Researcher: The target is an SDR family NAD(P)-dependent oxidoreductase from Microcystis: MEQLFSVYSVTKAGLNALTRSAALEFATYGILVNAVCPGYVGTELTFANNSPEQLAGIASSIPLQRLAQPDEIAKLVVFLCSQDNTYLTGQSIIIDGGFTCK

The starting design is a 65-residue minibinder: MAIFSVKIFVPNKEFSEELKIVDDEDFIKVLAKVLKELENVEFIIVIRRLDDDDNEPNVYIFDES

The two are predicted to dock like this:
């Protein structure tokens, strides 16, 4: 798994399929496999690479009217990694402020 | 609360790091710092074991370079 990701440029559809397949294959070993699919995240590079007008346009395209903060994405990832997650596997979870629901 | 080991990979940056994490709040901070330095995070694959003795999750972060 590790080396496949290091040598590939893959599509989201391919990564979703890999997530499901890995989850099914490894479930009997007690291994949970999930994916997190962020929308627009306010990172230092996002702010450096976009004008204030571009950032405003991005924010207005998101139902929650703002970019996600990195720690909001991190909290979901940490839950999926935590001992509190005992049953969620094989899922690709979109966390995008409602962007894809439009 | 437990100390556990997390392997974080950012394949298209050829970055990989194994980190000792004290608790969930520390994990959130460390992961947020990694994410702050990326531009377009497209996909994050999360792998963890249910076995309490060896919770060593792997996180694969795919960004658009």
């Amino acid at each position: 798994m590790e080396q496949l990701f290091s040598v590939y440029s893959v599509t989201k559809a391919g990564l979703n399929a890999l997530t499901r397949s890995a989850a099914l294959e490894f479930a009997t070993y007690g291994i949970l496999v999930n994916a997190v699919c962020p929308g627009y995240v306010g990172t230092e590079l996002t702010f450096a690479n976009n004008s204030p007008e571009q950032l405003a346009g991005i924010a207005s395209s998101i139902p929650l009217q703002r970019l996600a903060q990195p720690d909001e994405i991190a909290k979901l990832v940490v839950f999926l990694c935590s001992q509190d997650n005992t049953y969620l596997t094989g899922q690709s979870i979109i966390i995008d402020g409602g962007f894809t629901c439009k | 609360m437990a100390i556990f080991s997390v392997k974080i990979f950012v394949p298209n940056k050829e970055f990989s790091e194994e980190l000792k994490i004290v608790d969930d709040e520390d994990f959130i901070k460390v992961l947020a710092k990694v994410l702050k330095e990326l531009e377009n995070v497209e996909f994050i694959i999360v792998i963890r074991r249910l076995d309490d003795d060896d919770n060593e999750p792997n996180v694969y972060i795919f960004d658009e370079s």

How does it sit?

Modeller: Its third strand pairs with the target strand running from Leu32 to Val36. Its first helix lies against the target helix spanning Pro70 to Cys81, and the loop that follows reaches target Thr43, Leu45 and Asn49. All structures and binding changes here are computed predictions, not measurements.

Researcher: What comes of changing binder glutamate 42 to leucine, arginine 49 to proline and phenylalanine 62 to tyrosine?

Modeller: Predicted binding is improved, and all three replacements are carried forward. The binder's ring at 62 trades target Leu15 for Phe5, while positions 42 and 49 only graze the target before and after. Binder Ile45 gains packing against target Ala35, though its strand loses some other contacts. No single replacement can take the credit.

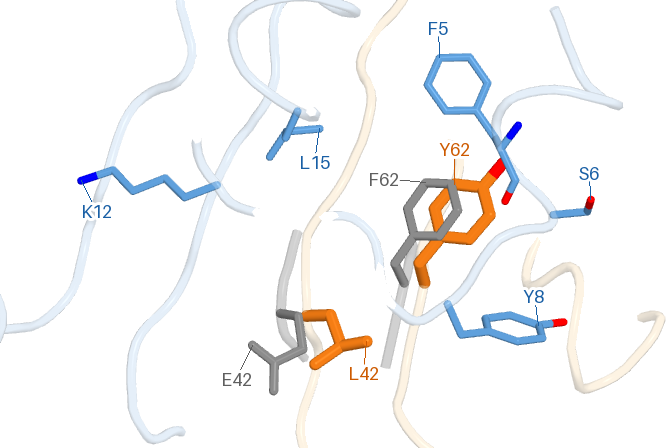
Glutamate 42 to leucine and phenylalanine 62 to tyrosine, with old side chains gray, new ones orange, and target residues including Phe5 and Leu15 blue. Throughout, dashed lines are the polar contacts of just the one model drawn; only those that persist from model to model count as bonds in the text.

Researcher: And alanine 32 to isoleucine?

Modeller: Predicted binding is unchanged, so alanine stays. Both side chains rest on target Pro70 and Asp71, and the extra bulk on the binder's helix finds no new partner.

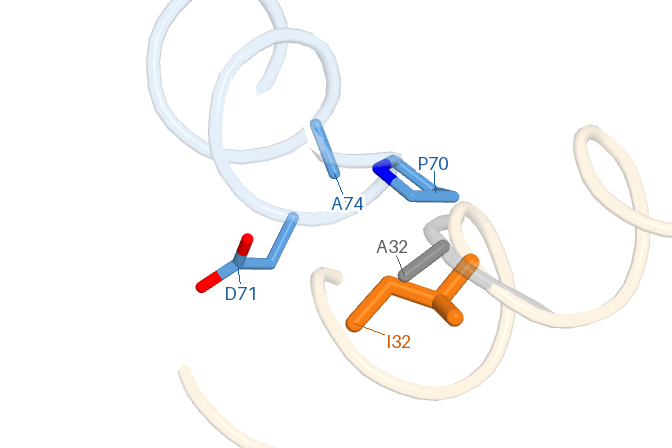
Alanine 32 to isoleucine, beside target Pro70, Asp71 and Ala74.

Researcher: What about lysine 36 to asparagine, near that helix's end?

Modeller: This variant is predicted to bind better and becomes the best design so far. Lysine lies against target Pro70. Asparagine keeps that contact, adds target Glu44, and hydrogen-bonds to the Glu44 backbone through both its side chain and its own backbone. A short amide seems to suit this exposed backbone, outweighing a few contacts lost elsewhere.

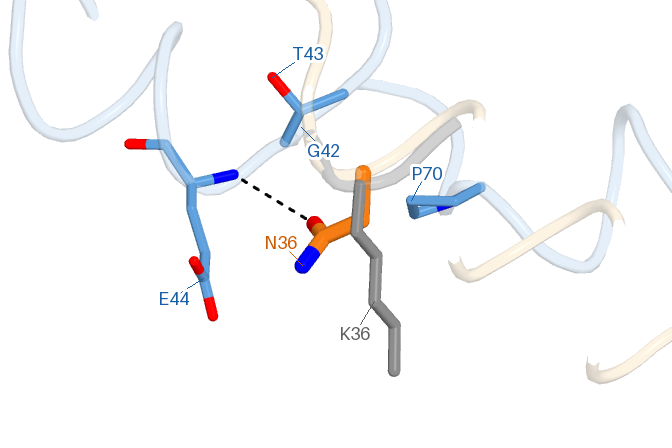
Lysine 36 to asparagine, with target Thr43, Glu44 and Pro70.

Researcher: On that design, how does isoleucine 44 to tryptophan fare?

Modeller: It scores far below the best design so far. Binder Ile44, in the pairing strand, makes backbone hydrogen bonds with target Val36 and sits against target Val77. Tryptophan may be too bulky, but this variant cannot be placed reliably, so its contacts are unknown.

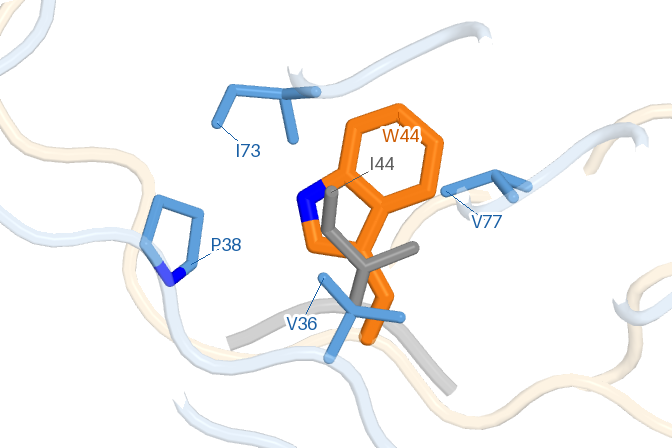
Isoleucine 44 to tryptophan, near target Val36, Pro38, Ile73 and Val77.

Researcher: Take aspartate 24 to asparagine, valine 46 to tyrosine and glutamate 64 to lysine.

Modeller: Predicted affinity is much lower. Binder Asn24 still meets target Val78, and Lys64 loses a faint contact with target Tyr8. Binder Tyr46 keeps its strand pairing and reaches target Cys81 as well as Leu80, but binder Arg48 and Leu50 lose their packing on target Leu32. The ring may crowd its neighbours, though its effect is not isolated.

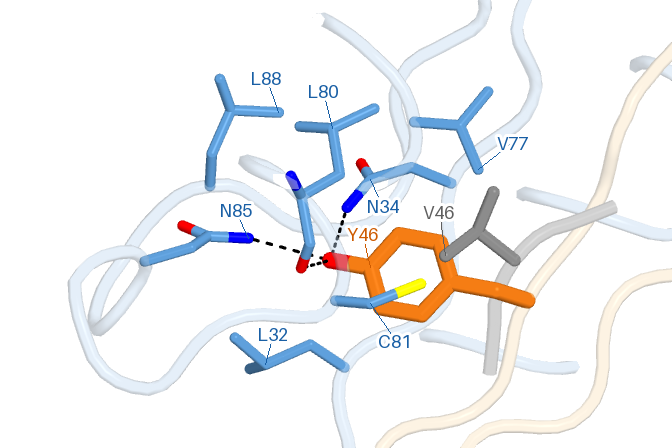
Valine 46 to tyrosine, among target Leu32, Asn34, Leu80 and Cys81.

Researcher: What does isoleucine 45 to valine do?

Modeller: It scores level with the best design so far and is not kept. The shorter side chain only brushes target Ala35, suggesting that isoleucine's closer packing there contributes little.

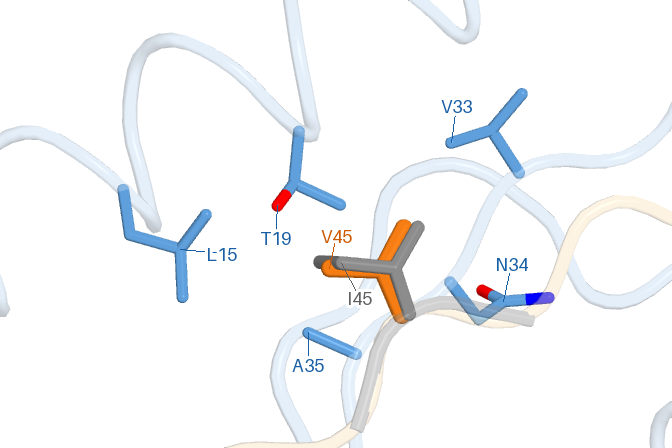
Isoleucine 45 to valine, facing target Leu15, Asn34 and Ala35.

Researcher: And proline 11 to phenylalanine, isoleucine 28 to glutamate and isoleucine 45 to valine together?

Modeller: Predicted binding is reduced. Binder Phe11 reaches from a loop to target Tyr8, and Val45 again eases off target Ala35. On the binder's helix, Glu28 retains contact with target Lys75 and Val78 and forms a salt bridge to the lysine, but lies near the target's negatively charged Asp71. Repulsion could offset the bridge, although Phe11 may also be responsible.

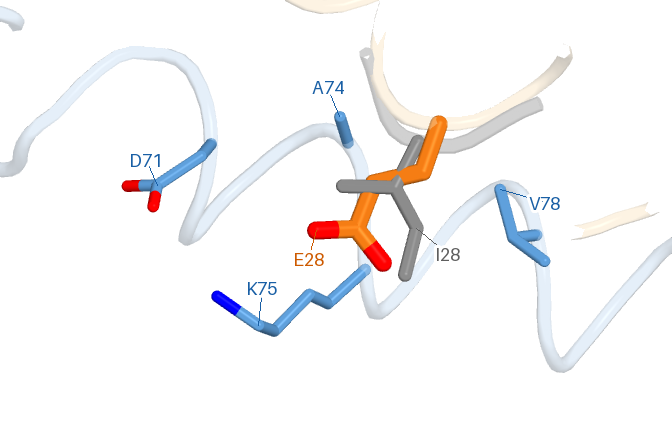
Isoleucine 28 to glutamate, with target Asp71, Lys75 and Val78.

Researcher: Suppose proline 11 to phenylalanine and isoleucine 45 to valine come with isoleucine 44 to tryptophan.

Modeller: That is computed to be strongly unfavorable. Binder Phe11 now meets target Phe5, and Val45 makes only light contact. Binder Trp44 stays paired and adds target Pro38, yet binder Asn36 loses its backbone-to-backbone bond with target Glu44, and Leu35 leaves target Ala74. The large ring plausibly displaces the binder's helix.

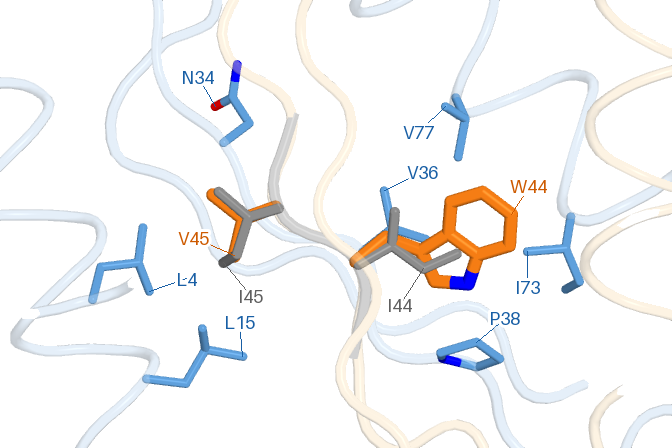
Isoleucine 44 to tryptophan and isoleucine 45 to valine, near target Leu15, Val36, Pro38 and Val77.

Researcher: How about aspartate 24 to glutamate, isoleucine 44 to threonine and aspartate 52 to glutamate?

Modeller: The variant is predicted to bind far worse. Binder Thr44 keeps isoleucine's partners, target Val36 and Val77, but brings a hydroxyl into nonpolar surroundings. Binder Glu24 approaches the like charge of target Asp84, while position 52 still just skims target Gln83. Either the hydroxyl or the repulsion could be costly.

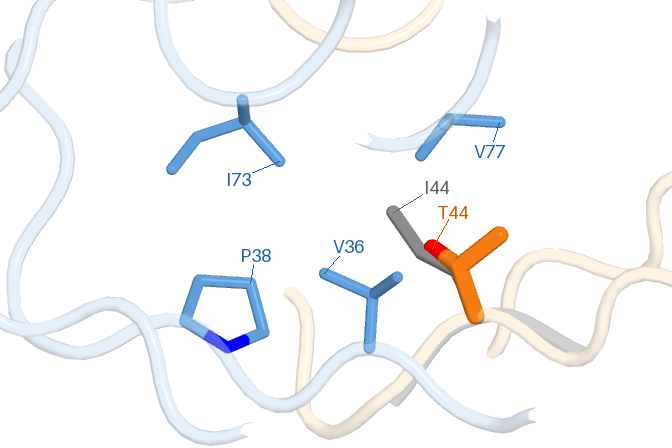
Isoleucine 44 to threonine, beside target Val36, Ile73 and Val77.

Researcher: What happens with isoleucine 47 to arginine?

Modeller: Predicted binding is greatly reduced. In the pairing strand, isoleucine hardly contacts target Ile31 and Leu32. Arginine hydrogen-bonds to the backbone of target Gly30 and Asn85 and pairs with Leu32, but the whole binder shifts. Its helix loses contacts with target Glu44, Asp71 and Ala74, which the new bonds apparently cannot repay.

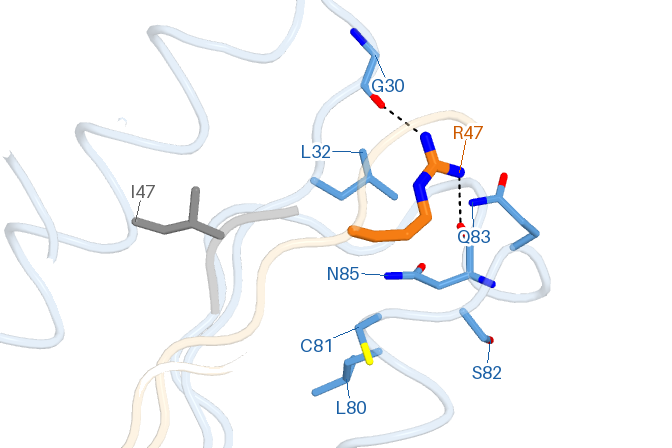
Isoleucine 47 to arginine, with the old binder laid onto the new pose, near target Gly30, Leu32 and Asn85.

Researcher: Consider glutamate 37 to valine, arginine 48 to methionine and glutamate 64 to glutamine.

Modeller: This scores far below the best design so far. Binder positions 37 and 64 have little contact either way. Binder Met48 preserves backbone pairing with target Leu32, but cannot supply arginine's hydrogen bonds to the backbone of target Ser82 and Asn85. Their loss is the likeliest cause, though no variant separates it.

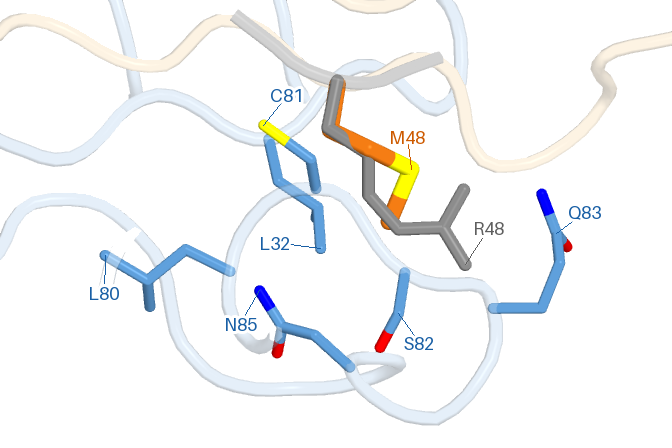
Arginine 48 to methionine, with target Leu32, Cys81, Ser82 and Asn85.

Researcher: And leucine 35 to alanine, isoleucine 44 to tryptophan and proline 49 to isoleucine?

Modeller: Predicted affinity is far lower. Binder Ala35 gives up leucine's packing against target Ile73 and Ala74, while position 49 remains peripheral. Binder Trp44 spreads over target Val36, Pro38, Ile73 and Val77, but Asn36 again loses its backbone pairing with target Glu44. Shrinking a helix side chain does not appear to rescue tryptophan.

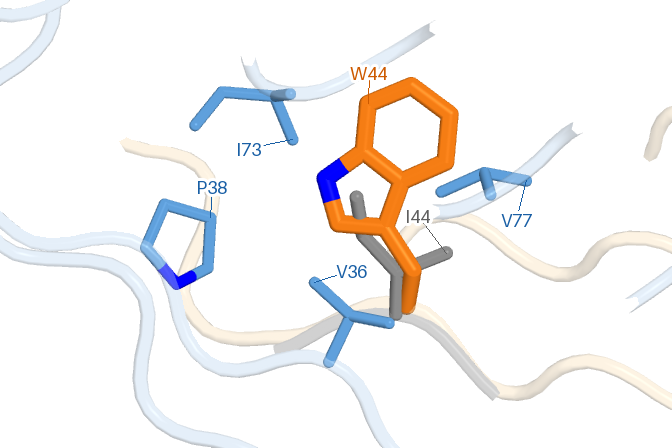
Isoleucine 44 to tryptophan, among target Val36, Pro38, Ile73 and Val77.

Researcher: What of leucine 31 to proline, leucine 38 to valine and isoleucine 45 to tyrosine?

Modeller: Together they are computed to be highly unfavorable. Binder Pro31 loses leucine's close fit with target Ala74 and Val77, and neighbouring helix contacts go too, consistent with proline distorting a helix. Binder Val38 keeps the backbone bond to target Thr43, and Tyr45 swaps target Ala35 for Leu15 and Thr19, so the ring may contribute as well.

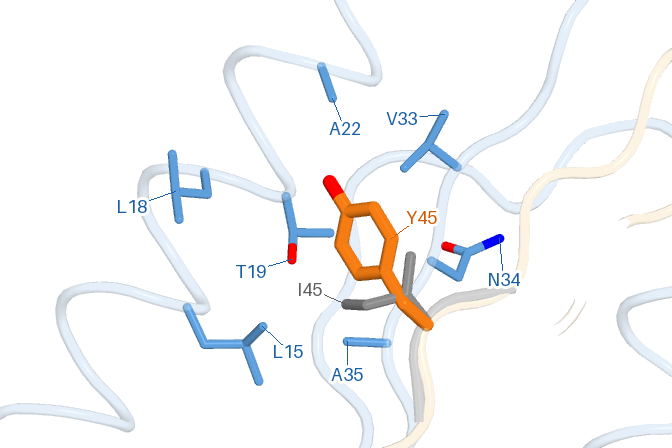
Isoleucine 45 to tyrosine, near target Leu15, Thr19 and Ala35.

Researcher: What does proline 11 to phenylalanine do alone?

Modeller: It is predicted to bind worse. Proline has no stable target contact, whereas phenylalanine lies against target Tyr8, so the contacts do not explain the result. Perhaps proline's rigidity helps shape the binder's loop.

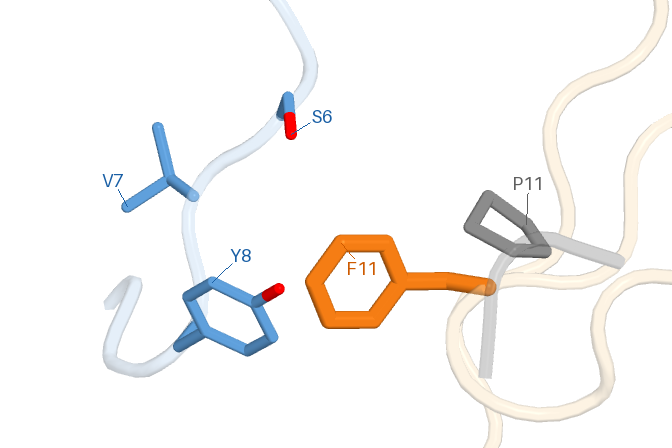
Proline 11 to phenylalanine, beside target Ser6, Val7 and Tyr8.

Researcher: And proline 57 to tryptophan, in another loop?

Modeller: Predicted binding is sharply reduced. Both residues touch target Cys81, but the binder's strand contacts rearrange, with Arg48 losing its packing against target Leu32. A compact, rigid residue may fit this spot better.

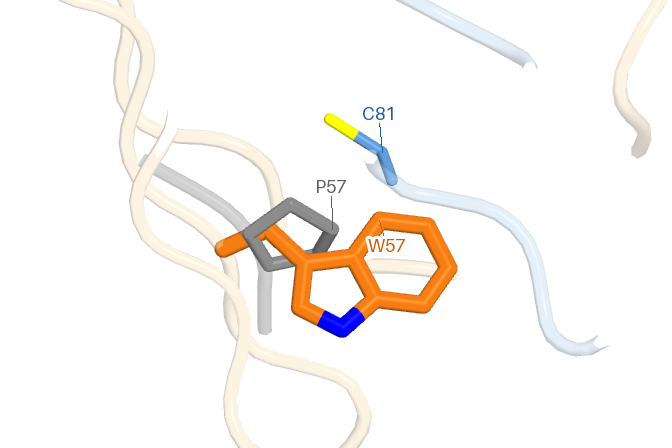
Proline 57 to tryptophan, next to target Cys81.

Researcher: How do isoleucine 28 to aspartate, leucine 31 to asparagine and isoleucine 47 to leucine fare?

Modeller: They score far below the best design so far. Binder Asp28 no longer packs against target Lys75 and Val78, and Asn31 keeps target Ala74 but loses Val77. Binder Leu47 gains packing with target Ile31 and Val33, probably too little to offset making the helix's nonpolar face polar.

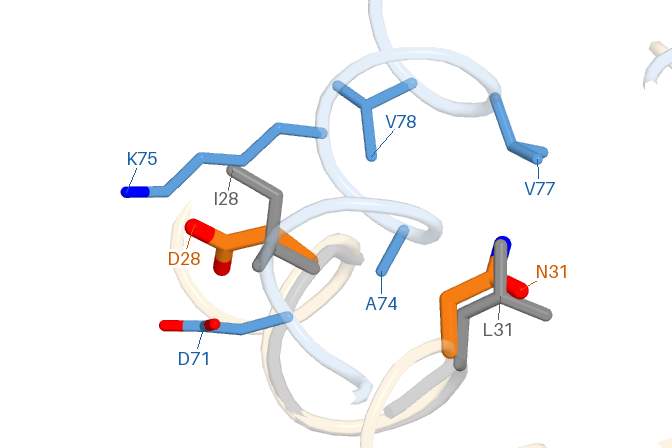
Isoleucine 28 to aspartate and leucine 31 to asparagine, facing target Ala74, Lys75, Val77 and Val78.

Researcher: Take phenylalanine 27 to tryptophan, leucine 31 to isoleucine and glutamate 39 to histidine.

Modeller: Predicted affinity is much lower. Both helix replacements keep their target partners. In the binder's loop, His39 still hydrogen-bonds to target Asn49 and adds a backbone bond to Thr46, but loses glutamate's bond to Asn50 and some packing. That loss may matter, as may the altered shapes on the helix.

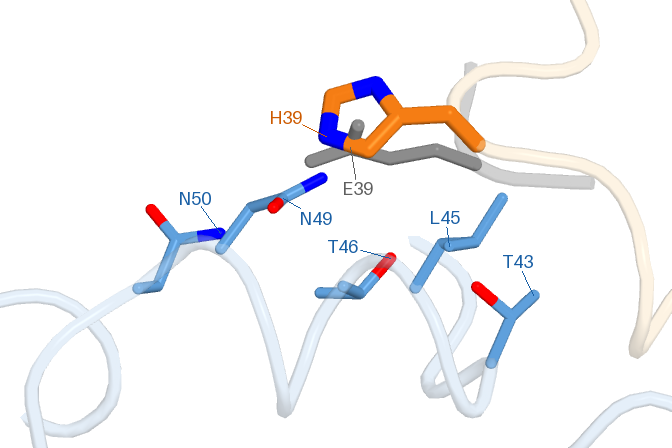
Glutamate 39 to histidine, with target Leu45, Thr46, Asn49 and Asn50.

Researcher: What about aspartate 24 to methionine, asparagine 36 to methionine and glutamate 64 to leucine?

Modeller: The combination is computed to be unfavorable. Binder Met24 adds contact with target Ser82, and Leu64 has no lasting partner. Binder Met36 retains backbone pairing with target Glu44 but lacks asparagine's side-chain hydrogen bond. This fits a role for the amide without proving one.

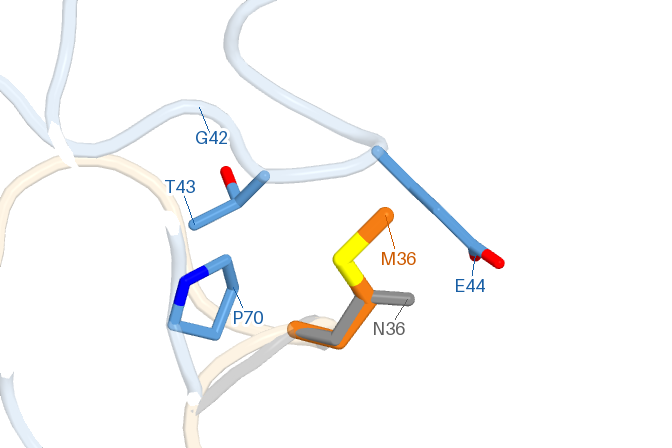
Asparagine 36 to methionine, near target Thr43, Glu44 and Pro70.

Researcher: And isoleucine 28 to valine?

Modeller: Predicted binding is essentially unchanged, so isoleucine stays. Valine still covers target Lys75 and Val78 and also meets Asp71, so a slightly smaller nonpolar side chain seems sufficient.

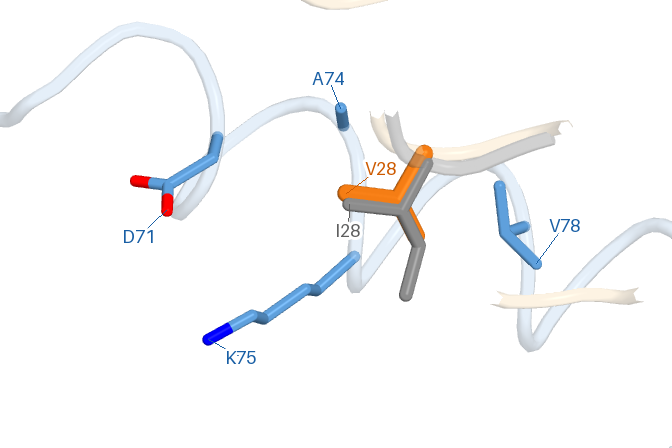
Isoleucine 28 to valine, beside target Asp71, Lys75 and Val78.

Researcher: Which design is best overall?

Modeller: The one carrying lysine 36 to asparagine, glutamate 42 to leucine, arginine 49 to proline and phenylalanine 62 to tyrosine. It is predicted to bind far better than the start, with a confidently modelled interface.

Its sequence is: MAIFSVKIFVPNKEFSEELKIVDDEDFIKVLAKVLNELENVLFIIVIRPLDDDDNEPNVYIYDES

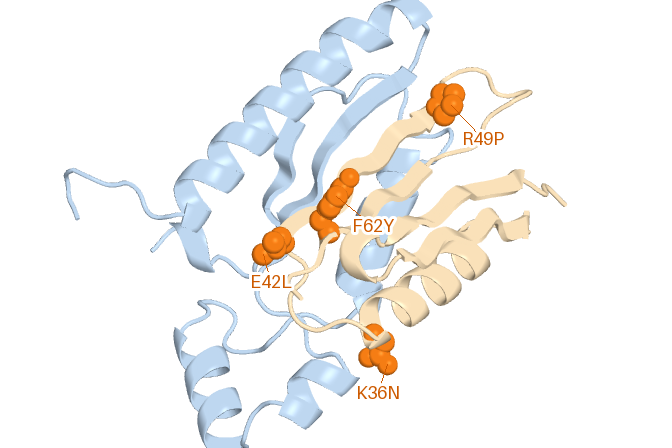
The whole final complex, with the target pale blue, the binder pale orange and side chains that differ from the start as orange spheres.

Researcher: What does this target want from a binder?

Modeller: The predictions favor a strand paired through binder positions 44, 46 and 48 with target Val36, Asn34 and Leu32. They suggest medium-sized nonpolar side chains at 44 and 46, and arginine at 48 to reach the target backbone at Ser82 and Asn85.

Alongside it, they favor a nonpolar helix face, with binder Phe27, Ile28, Leu31 and Leu35 covering the target from Ile73 to Cys81. Binder Asn36, bonding to the backbone of target Glu44, is the one gain traced to a single replacement, and Glu39 supplies further hydrogen bonds to target Asn49 and Asn50. The binder tolerates valine at 28 or 45 and isoleucine at 32.

Single replacements argue against tryptophan at binder position 44 or 57, arginine at 47 and phenylalanine at 11. Combined ones argue less directly against polar residues at 28, 31 or 44, proline within the helix and a large ring at 46. Above all, the predictions favor keeping strand and helix seated together over adding contacts that unsettle either.